Editing a nanobody against a bacterial ferredoxin

The starting design is a nanobody that sits with all three of its binding loops, CDR1, CDR2 and CDR3, against a bacterial ferredoxin. Every structure and outcome here comes from computer prediction, with nothing measured at the bench.

Target: MTQITYVEASGQSTTVDLPDGWNLMQGAIANGVEGILGECGGSCACATCHCYVDEARLGDLPPASEAELDMLENVAAERRATSRLACQLKASPALAGLILNLPAIQE

Starting nanobody: QVQLVESGGGSVQAGGSLRLSCAASGNLSNWRIMGWFRQGPGKEREGVASIDIRSGYTYYTDSVKGRFTISQDNAKNTIYLQMNSLKPEDTAMYFCAGFLRDPSGPNPRPATFYWGRGTQVTVSS

Backbone model:
């Protein structure tokens, strides 16, 4: 189990224990976190799971694929250097304690 | 008490099929994302397939795409894993698991993750 914290645009924080191998979008959806829609089921075919990773943790993440980078061009909120798609991040011990800040809009 | 009860495991020859069932306690609509995990001999437990109970969207690990199908039956409070074209590498203990959100609680966040006891699947060559 890997602990992930979701911070909504409102400031509301939700901490979830997520089984390793599940993506971080699934944790948010399972817990009713506002600001992640997950319309494509995590196939990287839509940009509705946009999040901002804590800058200090960027080095713990796998590099974004070309498909993810292309999809990040389509996010509704401001794209930042910390922008990732939550569905492309999988729970693992390397991500323990990761904080995802969620944009106010996804479409 | 929260329970996830798997059934349908067994032995089958390569190329065969099995259907696993997982009976969930309570109303299936209180579960958010449910799925199947497996653990082969000497391996880490890995996710196999999952389903978002509300939307019906499904997720599969690459090694089972096109061969396994996860589904739900809300009337029976059950999810299923149809496993076709089975291979010896599919041999594992298969676990049902998922997030339950108790709607009766004063604050339903966060959902709690529960594991079943597992059912053995053995695929012989």

Numbering runs sequentially along each chain, without an antibody scheme. The nanobody's Ile33, Phe37, Ser50, Phe99 and Phe113 gather around the target's Trp22. Its Tyr57 and Tyr59 meet the target loop at Gly41, while its Arg109 forms a salt bridge with the target's Glu8. Each round edits the working design, the best nanobody so far, and is compared with it.

1. What do Ser50Gly and Tyr59Val do in CDR2? The predicted effect is strongly negative, and the complex cannot be modelled reliably. Ser50 lies against the target's Trp22 and hydrogen-bonds to its Gln26, while Tyr59 covers its Met25, Gln26 and Gly41. Both replacements are smaller, and glycine has no hydroxyl, but either edit could be responsible.

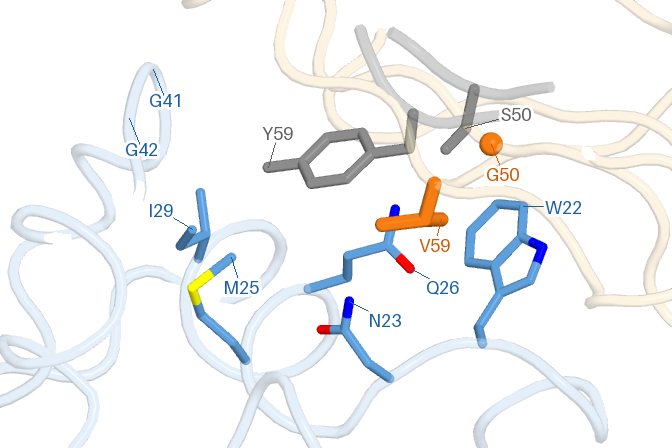
Ser50Gly and Tyr59Val near the target's Trp22, Met25 and Gln26, with old side chains gray, new ones orange and target residues blue. In every panel, a dashed line is a polar contact in that particular model; the description keeps to bonds found in a majority of the models.

2. How does Arg32Met fare in CDR1? Predicted binding is about the same, so Arg32 stays. Both long side chains rest on the target's Ala30, suggesting that this contact needs no charge.

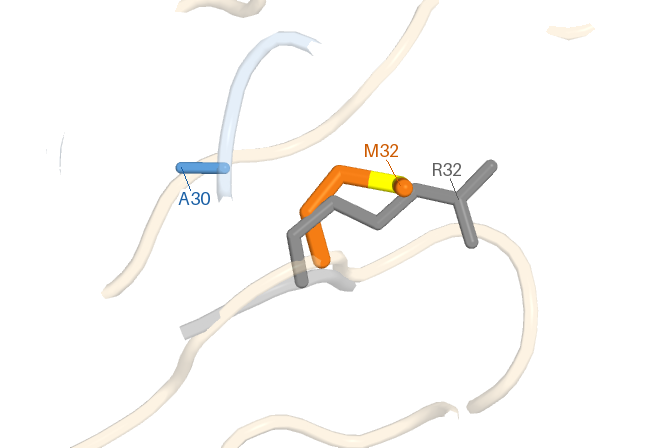
Arg32Met beside the target's Ala30.

3. What follows from Gly105Ser and Ala111Gly in CDR3? The variant is predicted to bind far worse, with no dependable placement. Gly105 has no lasting target contact, and Ala111 hydrogen-bonds through its backbone to the target's Asn31. Adding or removing a glycine may alter the loop's shape.

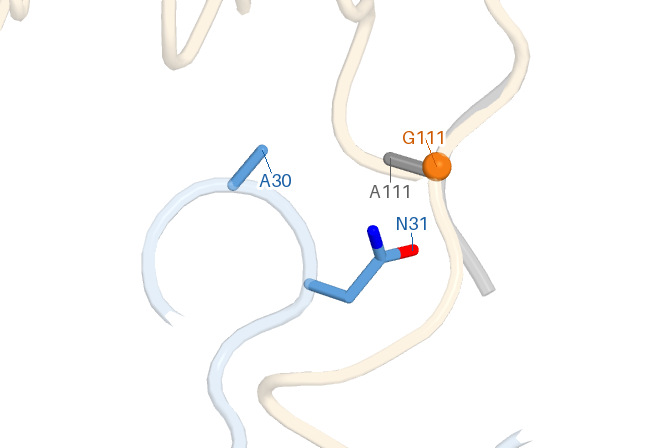
Ala111Gly, overlaid on the earlier pose, with the target's Ala30 and Asn31.

4. What about Phe113Glu in CDR3? The predicted effect is strongly negative, leaving the binding arrangement uncertain. Phe113 nestles against the target's Met1, Pro19 and Trp22. Glutamate probably suits this largely nonpolar patch poorly, since burying a charge is costly.

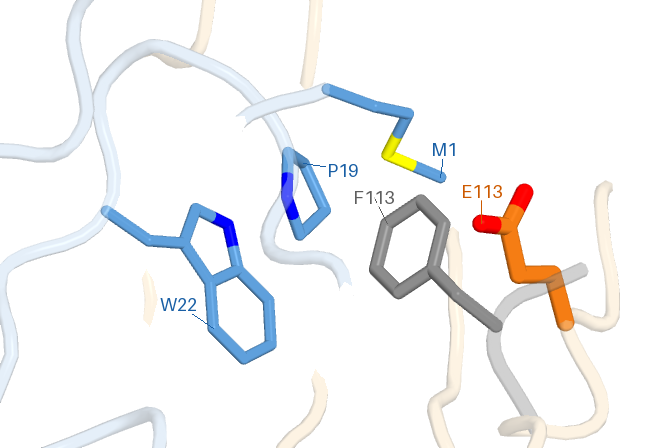
Phe113Glu with the target's Met1, Pro19 and Trp22.

5. How does Tyr59Ile fare? It is predicted to bind better and enters the working design. Tyrosine reaches the target's Met25, Gln26 and Gly41, whereas isoleucine touches only Gln26. A more compact side chain may fit more comfortably, though the contacts alone do not explain the gain.

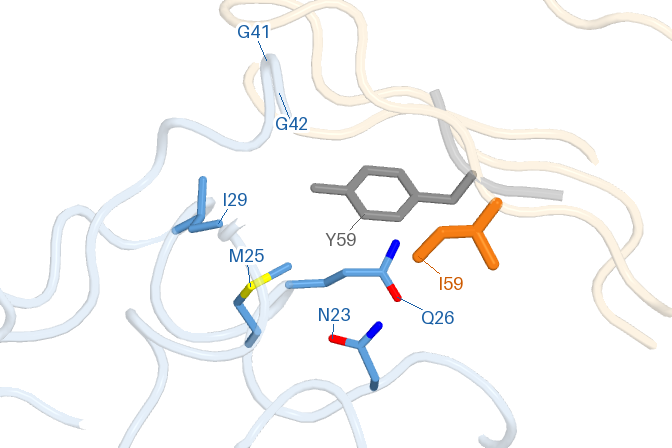
Tyr59Ile near the target's Met25, Gln26 and Gly41.

6. What do Ile33Met in CDR1 and Phe99Tyr in CDR3 do? The predicted effect is positive, and both carry forward. Met33 keeps isoleucine's contacts with the target's Trp22, Gln26 and Ile29 but loses Ala30. Tyr99 gives up the target's Val16, Leu18 and Pro19, keeps Trp22 and Ala30, and hydrogen-bonds to the Asp17 backbone. That bond may anchor the ring, but the credit belongs to the pair.

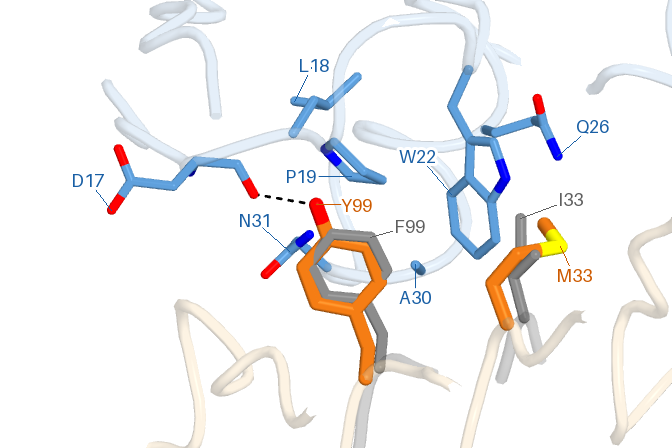
Phe99Tyr and Ile33Met around the target's Asp17, Trp22 and Gln26.

7. What happens with Gly35Ser in CDR1 and Tyr57Leu in CDR2? Predicted binding falls sharply, and no trustworthy complex emerges. Gly35 grazes the target's Trp22, where serine might be crowded. Tyr57 now lies along the target's Cys40 and Gly41 and hydrogen-bonds to the Cys40 backbone. Leucine offers neither its ring nor its hydroxyl.

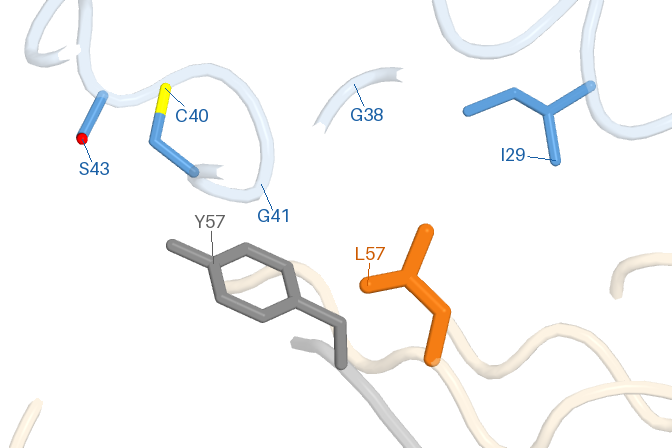
Tyr57Leu by the target's Cys40 and Gly41.

8. How do Arg32His and Arg109Gly fare? The pair is predicted to bind worse. His32 still meets the target's Ala30. In CDR3, glycine loses Arg109's salt bridge to the target's Glu8 and its hydrogen bonds to Thr14 and the Gly32 backbone, which seems the likelier cause. The nanobody's Tyr57 also loses its hydrogen bond.

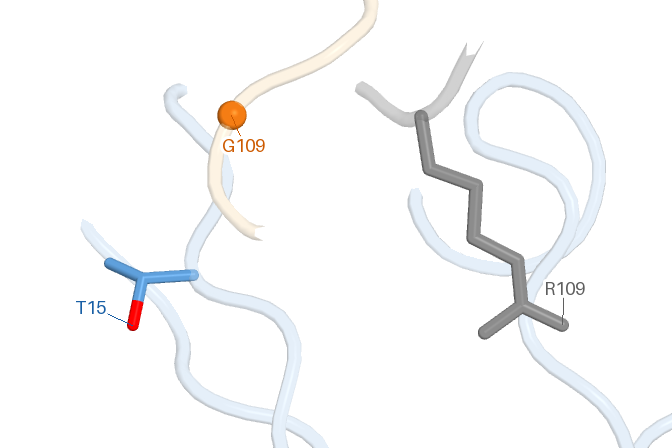
Arg109Gly near the target's Thr15, with the old binder overlaid on the new pose.

9. What comes of Arg32Thr and Phe113Tyr? The predicted effect is strongly negative, with the nanobody's position unresolved. Threonine shortens the side chain that reaches the target's Ala30. Tyrosine adds a hydroxyl by the target's Met1, Pro19 and Trp22, where it may lack room or a partner.

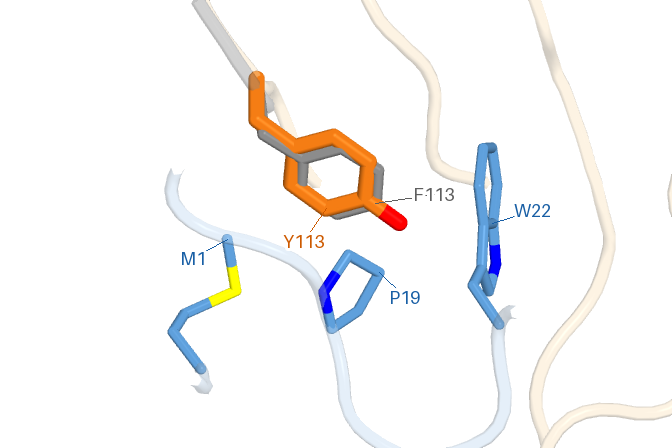
Phe113Tyr with the target's Met1, Pro19 and Trp22.

10. What do Pro110Val and Phe113Val do in CDR3? This design is predicted to bind far worse. Val110, like proline, only brushes the target. Val113 keeps the target's Met1 and Pro19 but loses Trp22, suggesting that it is too short. The nanobody's Met33 and Tyr57 also shed contacts.

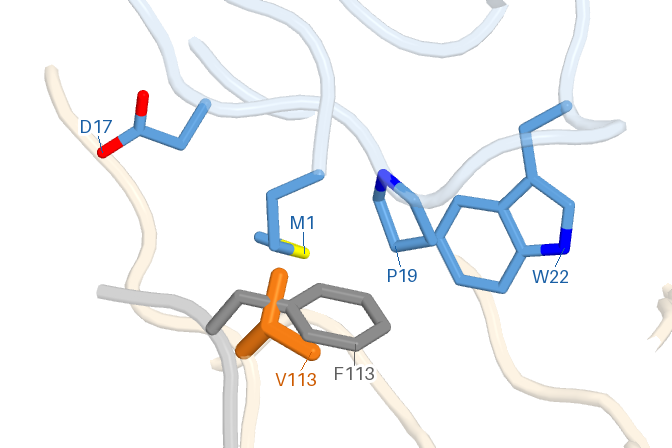
Phe113Val with the target's Met1, Pro19 and Trp22.

11. And Tyr57Phe with Pro110Lys? The predicted effect is positive, so both join the working design. Phe57 gives up the target's Cys40, keeps Gly41 and gains the nonpolar Met25. Lys110 replaces proline's glancing contacts with a hydrogen bond to the target's Thr15 backbone, and neighbouring Arg109 shifts a hydrogen bond from the target's Thr14 to Gln12. Either edit could contribute.

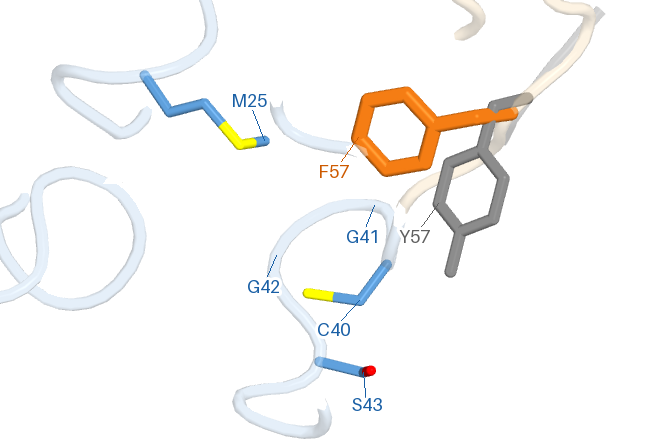
Tyr57Phe near the target's Met25, Cys40 and Gly41.

12. How do Ile59Val and Ala111Phe fare? They are predicted to bind far worse, without a credible docked structure. Valine trims the side chain touching the target's Gln26, and phenylalanine adds bulk where the nanobody's backbone bonds to the target's Asn31. As in round 1, valine's own effect cannot be separated out.

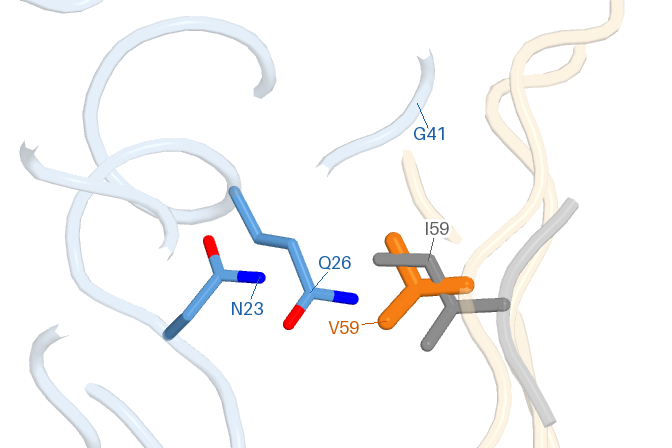
Ile59Val near the target's Asn23, Gln26 and Gly41.

13. What does Lys110Phe do? The predicted effect is negative. The ring only skims the target's Thr15 and Asn31, the hydrogen bond to the Thr15 backbone disappears, and Arg109 returns from the target's Gln12 to Thr14. With proline and valine also making little contact, this site appears to favor a hydrogen-bond donor.

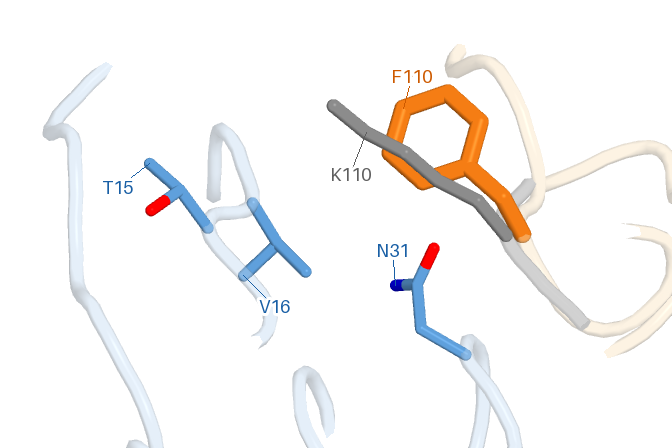
Lys110Phe by the target's Thr15, Val16 and Asn31.

14. What follows from Tyr99Leu and Arg109Ile? Predicted binding drops steeply, and the complex is poorly defined. Leucine cannot supply tyrosine's hydrogen bond to the target's Asp17 backbone, nor isoleucine arginine's links to its Glu8, Gln12 and Gly32. Either loss could matter.

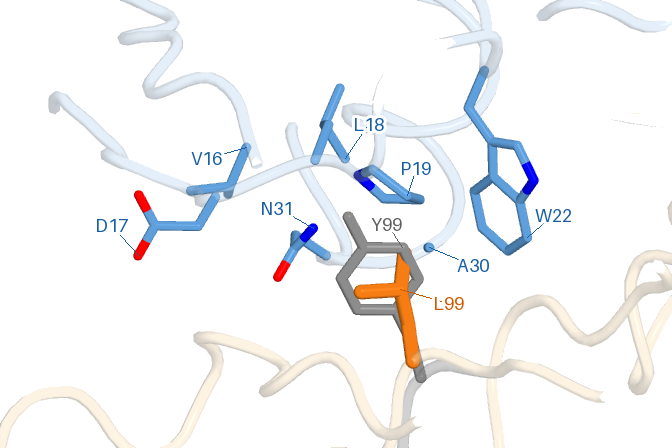
Tyr99Leu near the target's Asp17, Trp22 and Ala30.

15. What about Phe57Leu and Tyr99Lys? The predicted effect is strongly negative, with no reliable placement. One ring is removed from the target's Met25 and Gly41, another from its Trp22 and Ala30. Lysine can donate hydrogen bonds, but may replace a broad aromatic face poorly.

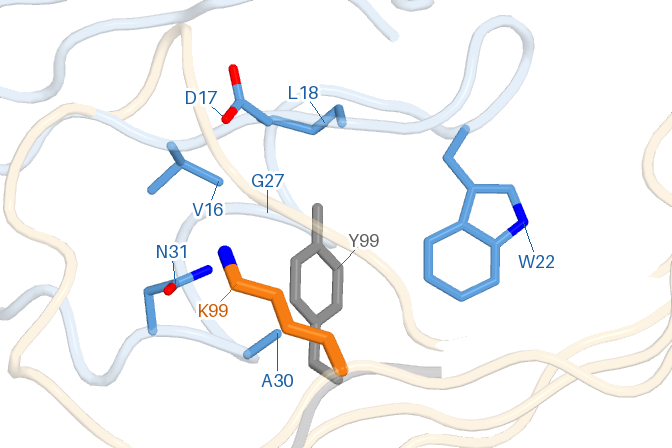
Tyr99Lys, overlaid on the earlier pose, with the target's Asp17, Trp22 and Ala30.

16. How do Ser50Val and Arg109Ser fare? The variant is predicted to bind far worse, and its orientation is unclear. Valine lacks the hydroxyl for bonding to the target's Gln26. Serine is polar, but has neither arginine's reach nor its charge to pair with the target's Glu8.

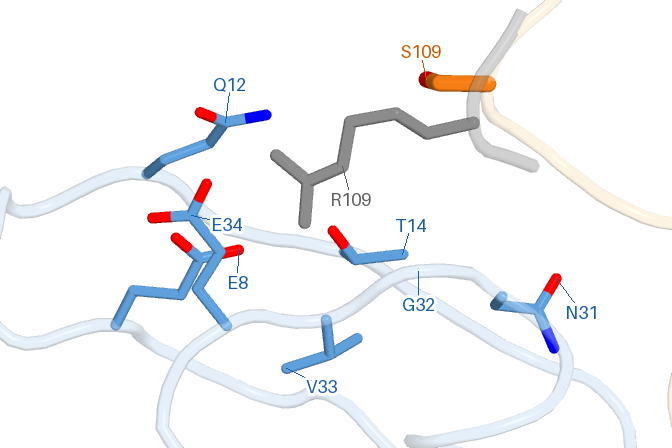
Arg109Ser, overlaid on the earlier pose, with the target's Glu8, Gln12 and Gly32.

17. What do Tyr99Leu and Phe113Tyr do together? The predicted effect is strongly negative, and no convincing complex forms. Both original rings touch the target's Trp22, so its surroundings may be disturbed twice over. Each edit has appeared in another unfavorable pair, but never alone.

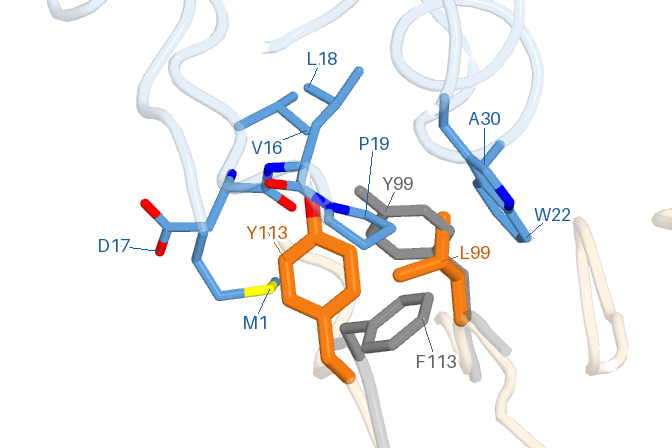
Tyr99Leu and Phe113Tyr, overlaid on the earlier pose, around the target's Pro19 and Trp22.

18. What happens with Met33Val and Gly35Leu in CDR1? Binding is predicted to be far worse, with the interface unresolved. Valine may fall short of Met33's span across the target's Trp22, Gln26 and Ile29, while leucine may crowd Trp22 where glycine leaves room.

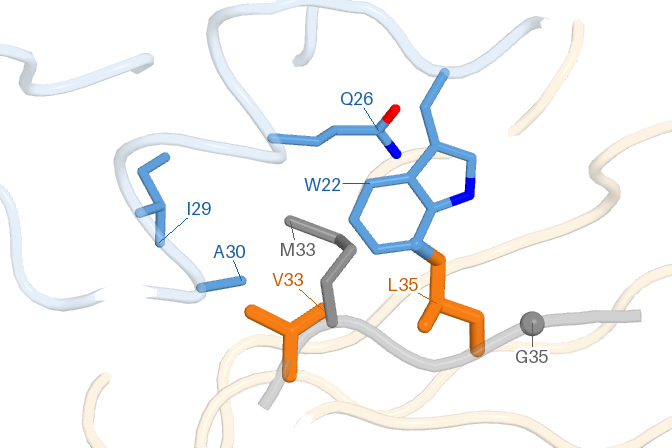
Met33Val and Gly35Leu near the target's Trp22, Gln26 and Ile29.

19. How do Tyr99Phe and Ala111Gly fare? The predicted effect is strongly negative. Phe99 touches more of the target, adding Leu18, Pro19 and Asn31, but loses the hydrogen bond to the Asp17 backbone. Gly111 keeps its backbone bond to the target's Asn31. The lost bond or a looser loop may outweigh the extra packing.

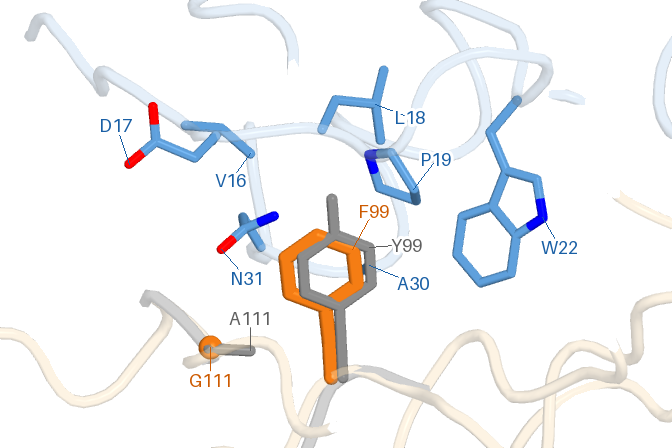
Tyr99Phe and Ala111Gly near the target's Asp17, Trp22 and Asn31.

The best design overall comes from round 11 and carries Ile33Met, Tyr57Phe, Tyr59Ile, Phe99Tyr and Pro110Lys. It is predicted to bind far better than the start, with moderate confidence in the modelled interface.

Final nanobody: QVQLVESGGGSVQAGGSLRLSCAASGNLSNWRMMGWFRQGPGKEREGVASIDIRSGFTIYTDSVKGRFTISQDNAKNTIYLQMNSLKPEDTAMYFCAGYLRDPSGPNPRKATFYWGRGTQVTVSS

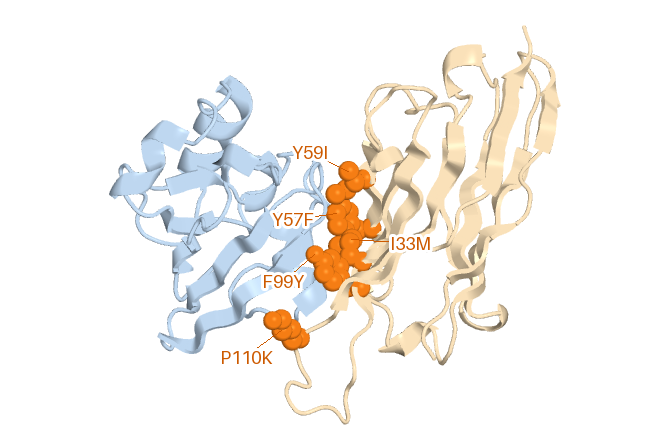
The final complex, with the target pale blue, the nanobody pale orange and side chains differing from the start as orange spheres.

The predictions favor a binder that surrounds the target's Trp22 with Met33, Phe37, Tyr99 and Phe113, keeping the small Gly35 and Ser50 close by. In CDR2, they favor a ring at 57 against the target's Met25 and Gly41, and isoleucine at 59 against its Gln26. Around this core they favor polar anchors: Ser50 to the target's Gln26, Tyr99 to its Asp17 backbone, Arg109 to its Glu8, Lys110 to its Thr15 backbone, and the Ala111 backbone to its Asn31. Binder position 32 accepts arginine or methionine.

The clearest things to avoid in the binder are a negative charge at 113 and phenylalanine in place of Lys110. Paired edits also argue, less certainly, against removing the rings at 57, 99 or 113, adding a hydroxyl at 113, enlarging Gly35, shortening Arg109, or replacing Ser50 or Ala111.